The target is a replicative helicase inhibitor G39P N-terminal domain-containing protein from Oscillospiraceae.

Target sequence: MTMEKIIELLAVADAYFGKPQTDESRKAISTVWAKSDLRTAPDDIAEQAFYDVIQHCKWQDKLLPDWLERIQKIQGERLMTERCMHSHRKLQKMLKARAERKLLKE

Starting nanobody binder, numbered sequentially: QVQLVESGGGLVQAGGSLRLSCTASGRTFGIVLMAWFRQAPGKEREFLATVLWRSGSPYYMDSVKGRFTISRDKGKNTVYLQMDSLKPEDTAVYYCTAYQDDGIPRLYWGQGTQVTVSS

The two are predicted to dock like this:
Amino acid sequence: MTMEKIIELLAVADAYFGKPQTDESRKAISTVWAKSDLRTAPDDIAEQAFYDVIQHCKWQDKLLPDWLERIQKIQGERLMTERCMHSHRKLQKMLKARAERKLLKE
Amino acid sequence: QVQLVESGGGLVQAGGSLRLSCTASGRTFGIVLMAWFRQAPGKEREFLATVLWRSGSPYYMDSVKGRFTISRDKGKNTVYLQMDSLKPEDTAVYYCTAYQDDGIPRLYWGQGTQVTVSS
Repeated sequence: MTMEKIIELLAVADAYFGKPQTDESRKAISTVWAKSDLRTAPDDIAEQAFYDVIQHCKWQDKLLPDWLERIQKIQGERLMTERCMHSHRKLQKMLKARAERKLLKE
Repeated sequence: QVQLVESGGGLVQAGGSLRLSCTASGRTFGIVLMAWFRQAPGKEREFLATVLWRSGSPYYMDSVKGRFTISRDKGKNTVYLQMDSLKPEDTAVYYCTAYQDDGIPRLYWGQGTQVTVSS
């Protein structure tokens, strides 16, 4: 996730909880977020995960652990879908090749 | 430093539509996002939707997703909330908010506009 997106989502969190942070507090939080696994997550997945968890979050300081856990879950689901689609494509190629072989023997 | 004025509220029958507007005036440089909240009598304030000011990217709470559409016009410093398929449960005072960060983060609130949905 880019630093620009991190700063944007921090602003969303401040607005959601209705309490803007001090400049010192924002710098501390953004530093913690920037040193976390958020930096390695794709922006689209991290953003989706953020909005999924903030709806159920009662306290802003509890957000990061739930957010990271949700990112991992979405990434795992996306990987499993990719594997299923690959297996289906491989099967279809095999069936097409078998059908073409039959036509050639005829 | 930033004044927010909501408009477009009123009385509407269930299943109807309303479009809320909120215009920011004053020292509006550094607005990062604008958002809508509502508060029904006896209930806590509820966050509904936000739009990121630079990109125009919207986000919706599940309670309004698919029925409400947030958008913005940067040239007019205005955020909109199109509310469709309104239910009596949507009856509330609707508040516009703006998050400004020009070095010091600040959250501004409008005065609110009443939306009443009759059955």

All structures and binding outcomes here are predictions from modelled interfaces, not measurements.

Problem: In the first trial, the parent sequence (the best design so far) is the starting nanobody. Is predicted binding better or worse with the mutation L33F?

Solution: Far worse, so the parent sequence stays. The binder's Leu33, in CDR1, rests against the target's helical Ala11 and Val12. With phenylalanine there, the complex cannot be modelled reliably. Both side chains are hydrophobic, so the ring's size or shape is the likely difficulty.

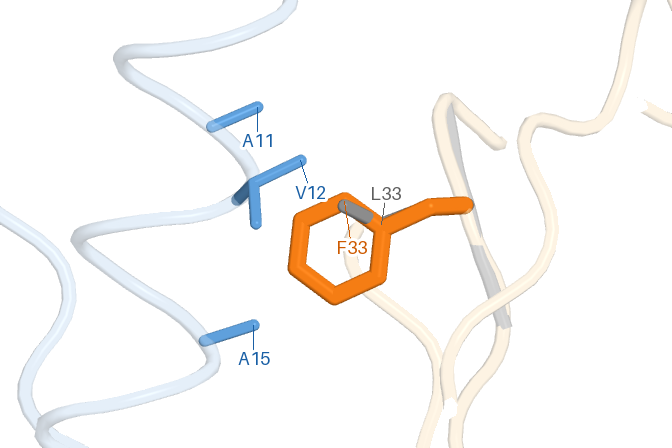
L33F laid onto the parent's pose near target Ala11, Val12 and Ala15, with the old side chain gray, the new one orange and target residues blue. Here and below, any dashes link polar atoms that lie close in one sampled model; the discussion ignores those that don't recur across predictions.

Problem: Is the R54N+Y99F+R106L version predicted to be a better binder than the parent sequence?

Solution: No, a much poorer one, with no dependable pose. The binder's Arg54 (CDR2) and Arg106 (CDR3) only graze the target, but its Tyr99 (CDR3) lies against target Ala11 and Asp14 and hydrogen-bonds to Asp14 and Arg26. Phenylalanine lacks the hydroxyl for such bonds, though this trial cannot single out one mutation.

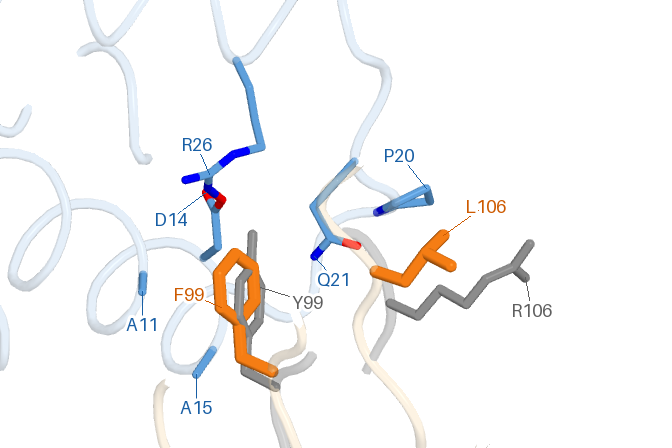
Y99F and R106L near target Ala11, Asp14, Pro20 and Arg26.

Problem: Is the Y99D variant expected to hold onto the target as well as the parent sequence?

Solution: No, far less well, and its placement becomes uncertain. Aspartate removes the ring that covers target Ala11 and brings a negative charge near target Asp14. Lost packing and repulsion could both contribute.

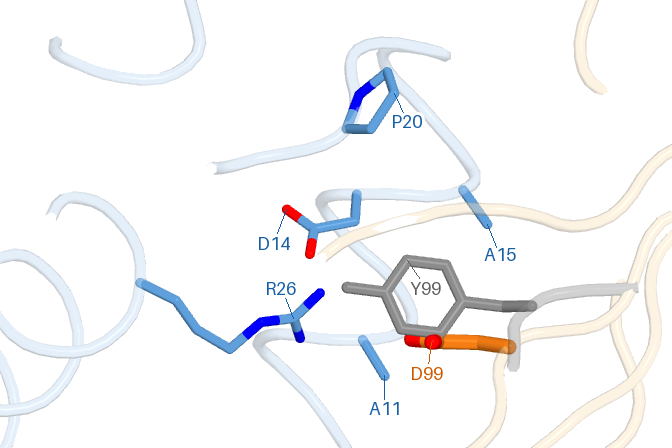
Y99D near target Ala11, Asp14 and Arg26.

Problem: Does Y99D+R106W+L107F compromise predicted binding?

Solution: Yes, severely, and no trustworthy complex emerges. The binder's Leu107, in CDR3, normally nestles against target Ala15, Gly18 and Pro20, where a helix gives way to a loop. Y99D is already very damaging alone, so we learn only that these aromatic additions do not rescue it.

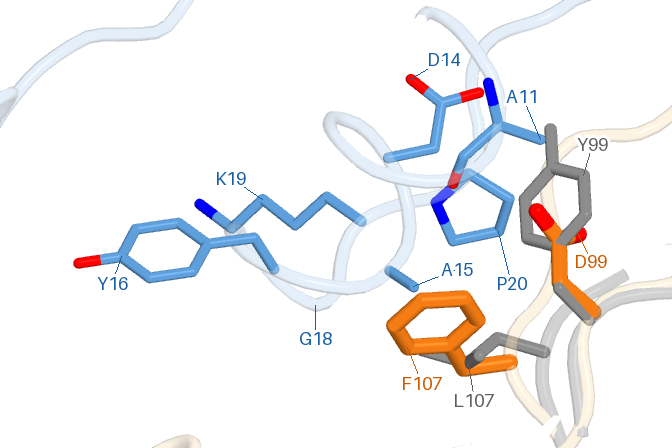
L107F and Y99D laid onto the parent's pose near target Asp14, Ala15, Gly18 and Pro20.

Problem: With Y59L, would the modelled binder grip the target more firmly?

Solution: No, about as firmly as before, and the parent sequence is kept. Leucine leans on target Tyr51 just as the binder's CDR2 tyrosine does, and the binder's Leu52 gains contact with target Glu8. An aromatic ring seems dispensable at position 59.

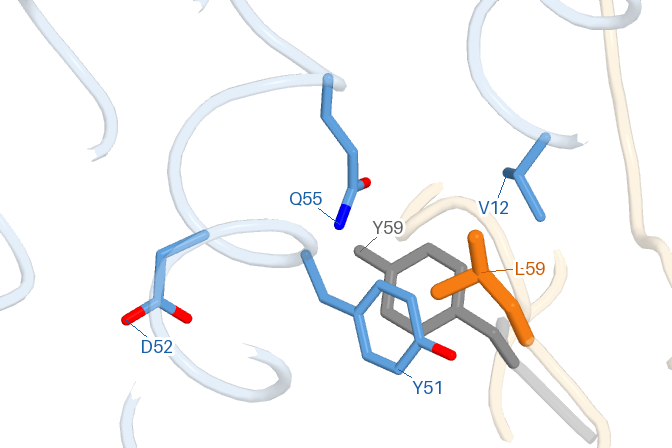
Y59L near target Tyr51 and Gln55.

Problem: If Y59S+R106Y+L107N were the only difference from the parent sequence, would predicted binding remain the same?

Solution: No, it would fall sharply, leaving no reliable pose. The mutations shrink the side chain facing target Tyr51, replace an arginine that skims target Pro20, and make the binder's Leu107 polar. Asparagine seems ill suited to the nonpolar patch around target Ala15, but the three effects cannot be separated.

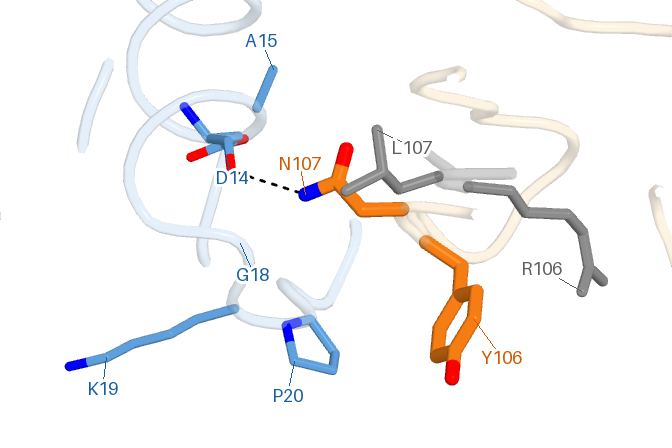
L107N and R106Y near target Ala15, Gly18 and Pro20.

Problem: Is computed binding better or worse with D101L?

Solution: Better, and this variant becomes the parent sequence. The binder's Asp101, in CDR3, forms a salt bridge with target Arg26, while leucine lies against the same residue. Arginine has a hydrocarbon stretch beneath its charged tip, and covering it may be worth more than an ion pair that competes with water.

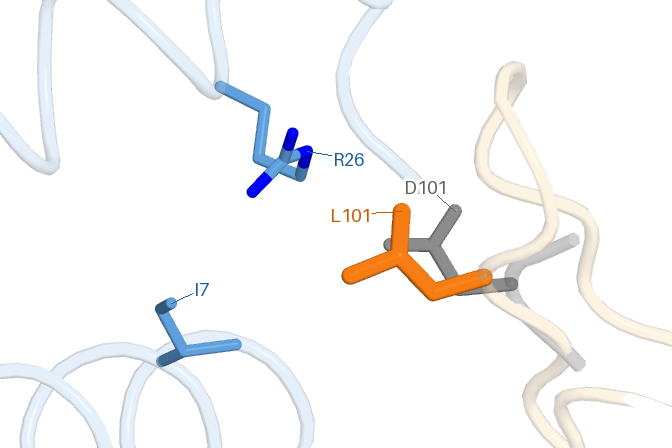
D101L near target Ile7 and Arg26.

Problem: Does the R54N version make a better binder in the predictions?

Solution: No, a poorer one. In the new parent sequence, the binder's Arg54 forms salt bridges with target Glu4 and Glu8. Asparagine, shorter and neutral, keeps no steady contact, suggesting that this acidic helix face rewards a long, positive side chain.

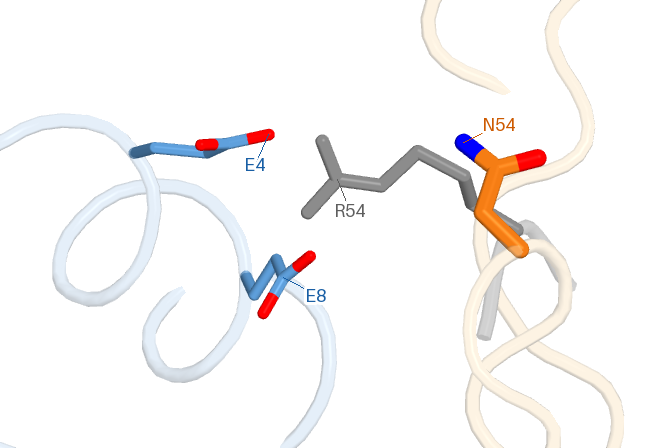
R54N near target Glu4 and Glu8.

Problem: Is the L33D+R54T+Y59W variant predicted to hold on as well as the parent sequence?

Solution: No, far less well, with no credible docking arrangement. Aspartate puts a charge where the binder's Leu33 meets target Ala11, Val12 and Ala15. Threonine gives up Arg54's salt bridges, and tryptophan displaces a tyrosine that now hydrogen-bonds to target Glu47. Any of these could hurt.

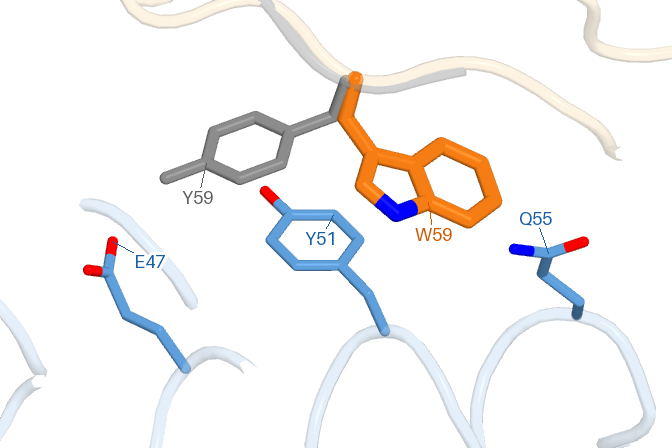
Y59W laid onto the parent's pose near target Glu47, Tyr51 and Gln55.

Problem: Does L33R+L52I+Y99F compromise modelled binding relative to the parent sequence?

Solution: Yes, greatly, and the pose is unresolved. The binder's Leu52, in CDR2, only brushes target Lys5, Glu8 and Val12. Likelier causes are the arginine facing nonpolar target Ala11 and Val12, or the loss of Tyr99's hydrogen bond to target Asp14, though neither is isolated.

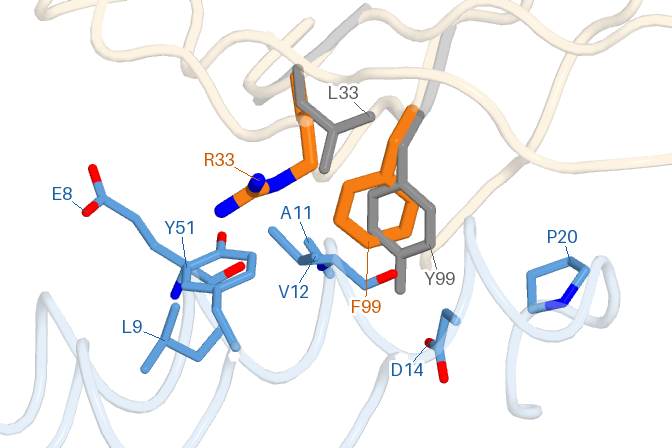
Y99F and L33R laid onto the parent's pose near target Ala11, Val12 and Asp14.

Problem: With Y59S, would the binder be expected to hold the target more firmly?

Solution: Yes, more firmly, so Y59S joins D101L in the parent sequence. The binder's Tyr59 hydrogen-bonds to target Glu47 and touches target Tyr51. Serine lets go of Glu47 but stays against Tyr51 and hydrogen-bonds to it, which may explain the gain. Its earlier poor showing came with two CDR3 mutations and a different parent.

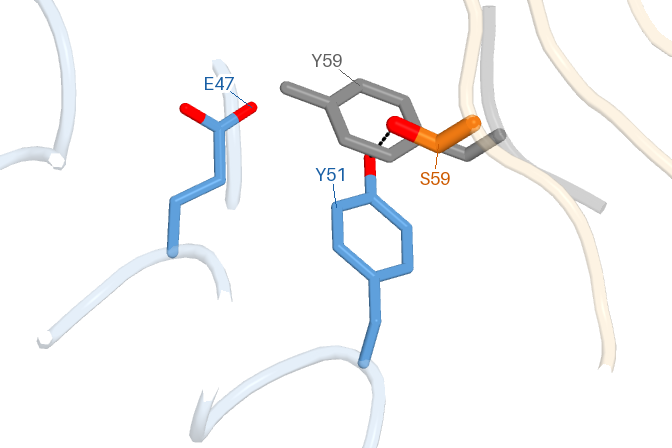
Y59S near target Glu47 and Tyr51.

Problem: If L52Y were the only change to the parent sequence, would computed binding remain the same?

Solution: No, it would drop steeply. The binder's Leu52 now rests against target Glu8, and with tyrosine there the binder has no convincing placement. The larger ring may not settle among its present neighbours, but the contacts do not reveal the cause.

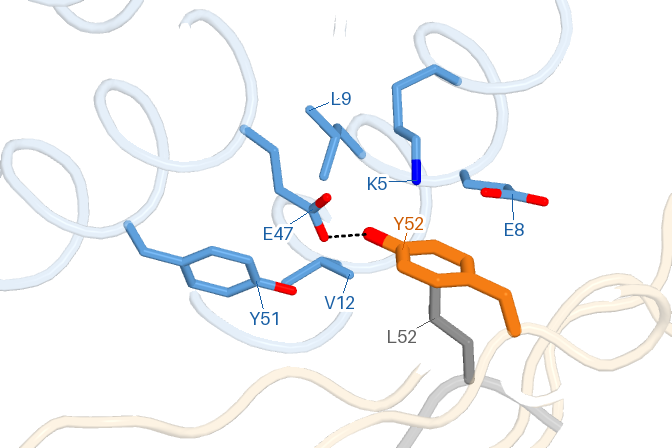
L52Y near target Glu8, Val12, Glu47 and Tyr51.

Problem: Is predicted binding better or worse with P105Y?

Solution: Much worse, and the complex becomes uncertain. The binder's Pro105, in CDR3, sits against target Asp23. Proline is compact and restrains the backbone, so tyrosine may loosen the loop or crowd the target.

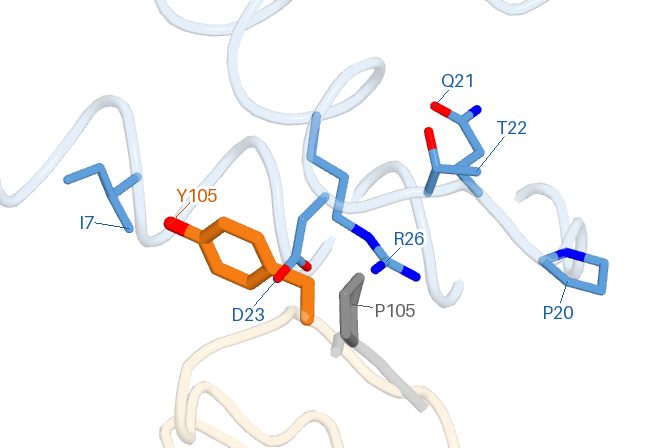
P105Y near target Gln21, Thr22, Asp23 and Arg26.

Problem: Is the L52M version a better predicted binder than the parent sequence?

Solution: No, they are on par, and leucine stays. Flexible methionine preserves the contact with target Glu8. Elsewhere, the binder's Arg45 gains a hydrogen bond to the backbone of target Phe17, while its Arg54 loses the salt bridge to target Glu4, changes that may offset each other.

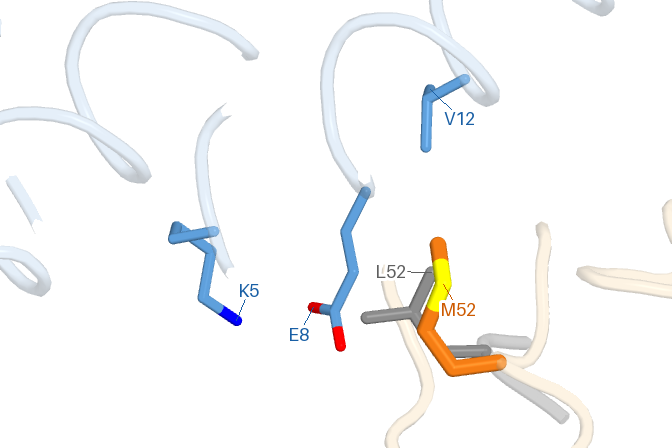
L52M near target Lys5, Glu8 and Val12.

Problem: Is the L107Q variant expected to hold onto the target as well as before?

Solution: No, far less well, and it finds no dependable pose. Glutamine is near leucine in size but ends in a polar amide. The side chains of target Ala15 and Pro20, beside Gly18, offer it no hydrogen-bond partner, so this patch probably needs a hydrophobic residue.

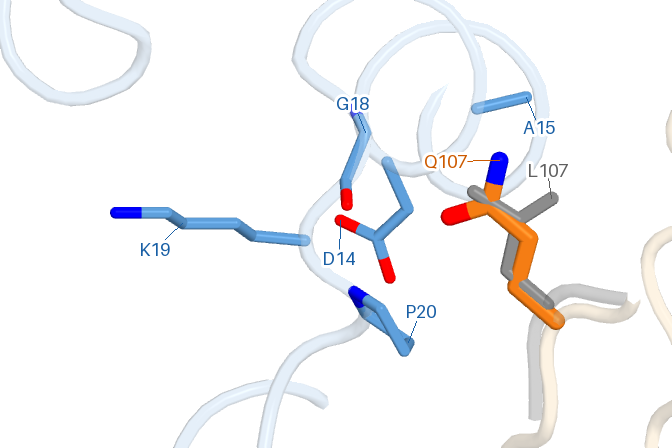
L107Q laid onto the parent's pose near target Ala15, Gly18 and Pro20.

Problem: Does L33Y+L52F+Y99L compromise predicted binding?

Solution: Yes, heavily, with no reliable model of the complex. Rings replace the leucines facing target Ala11, Val12 and Glu8, and position 99 loses its hydrogen bond to target Asp14. The result echoes earlier single mutations at all three positions, without showing which matters most.

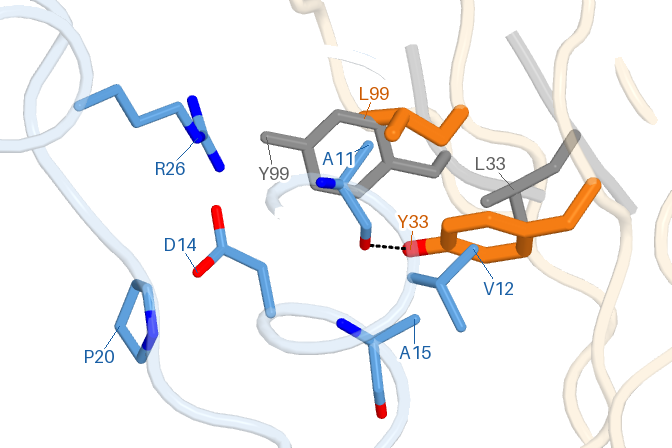
L33Y and Y99L near target Ala11, Val12 and Asp14.

Problem: With T50A+L101R+R106L, would the modelled grip be firmer?

Solution: No, much weaker, and the binder's position is unclear. Alanine trims the binder's Thr50, a CDR2 contact with target Val12, and R106L alters a marginal contact with target Pro20. L101R sets a positive charge beside target Arg26, making repulsion a plausible but unproven cause.

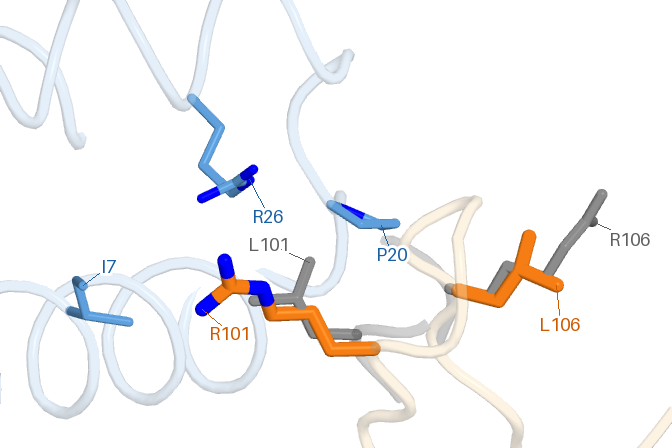
L101R and R106L laid onto the parent's pose near target Ile7, Pro20 and Arg26.

Problem: If Y99N were the only difference from the parent sequence, would expected binding remain the same?

Solution: No, it would decline drastically, with no trustworthy pose. The binder's Tyr99 spans target Ala11, Asp14 and Pro20 while hydrogen-bonding to Asp14. Neutral asparagine does poorly, as aspartate does, so repulsion cannot be the whole story. The tyrosine's reach and ring surface probably matter.

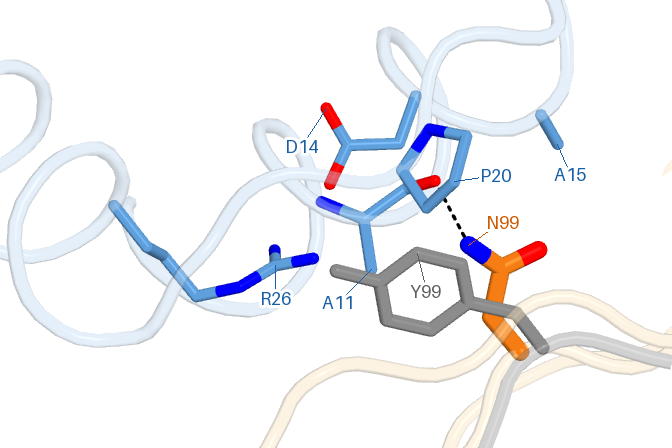
Y99N near target Ala11, Asp14 and Pro20.

Problem: Is predicted binding better or worse with L52Y+S59R+I104D?

Solution: Better, and all three mutations are kept. The binder's Tyr52 retains leucine's contact with target Glu8, reaches Val12 and Glu47, and hydrogen-bonds to Glu47 and Tyr51. Its Arg59 gives up serine's hydrogen bond but still lies against target Tyr51 and forms a salt bridge with Glu47, despite the like charge of target Lys5 nearby. In CDR3, where Ile104 makes no steady contact, Asp104 hydrogen-bonds to the backbone of target Asp23.

The binder's Pro105 also gains target Gln21 and Thr22, while its framework Phe37 and Met61 lose touch with target Tyr16. Since L52Y alone is very harmful, its effect appears to depend on the accompanying mutations, and none can take the credit individually.

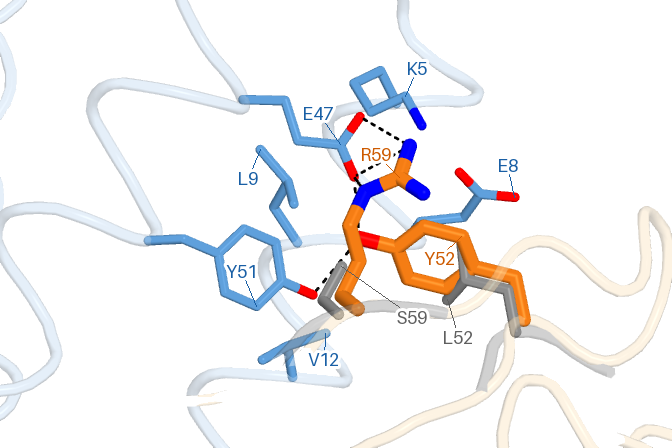
L52Y and S59R near target Lys5, Glu8, Val12, Glu47 and Tyr51.

This last variant is the best overall. It carries L52Y+Y59R+D101L+I104D relative to the start, has a confidently modelled interface and is predicted to bind far better.

Final sequence: QVQLVESGGGLVQAGGSLRLSCTASGRTFGIVLMAWFRQAPGKEREFLATVYWRSGSPRYMDSVKGRFTISRDKGKNTVYLQMDSLKPEDTAVYYCTAYQLDGDPRLYWGQGTQVTVSS

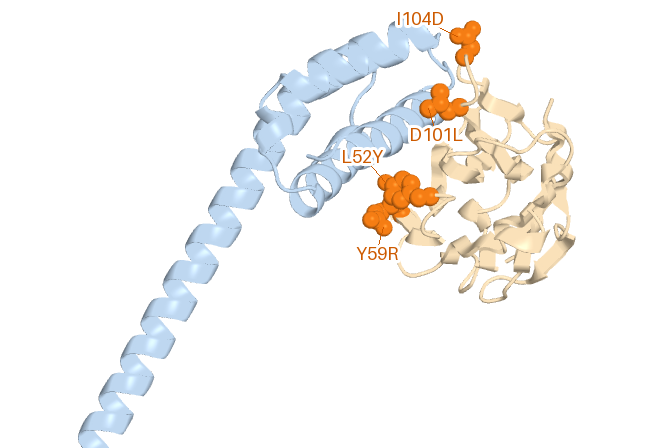
The final complex, with the target pale blue, the binder pale orange and side chains that differ from the start as orange spheres.

The predictions favor a binder that covers the target's nonpolar helix face closely, with leucine at binder position 33 against Ala11 and Val12, and leucine at 107 against Ala15, Gly18 and Pro20. They favor tyrosine at 99, hydrogen-bonded to target Asp14, leucine over aspartate at 101 beside target Arg26, and proline at 105 along the target's Gln21 to Arg26 stretch. The framework contributes too, with binder Phe47 on target Ala15 and Tyr16, and binder Met61 and Asp62 at target Gln55.

Around this core, the predictions favor arginine at binder position 54 for the acidic patch at target Glu4. Position 59 accepts varied side chains against target Tyr51, and the best design combines Arg59 and Tyr52, both engaging target Glu47, with Asp104 at the target's backbone. They disfavor phenylalanine at 33, short polar residues at 99, glutamine at 107, tyrosine at 105, asparagine at 54, and tyrosine at 52 introduced without its partners.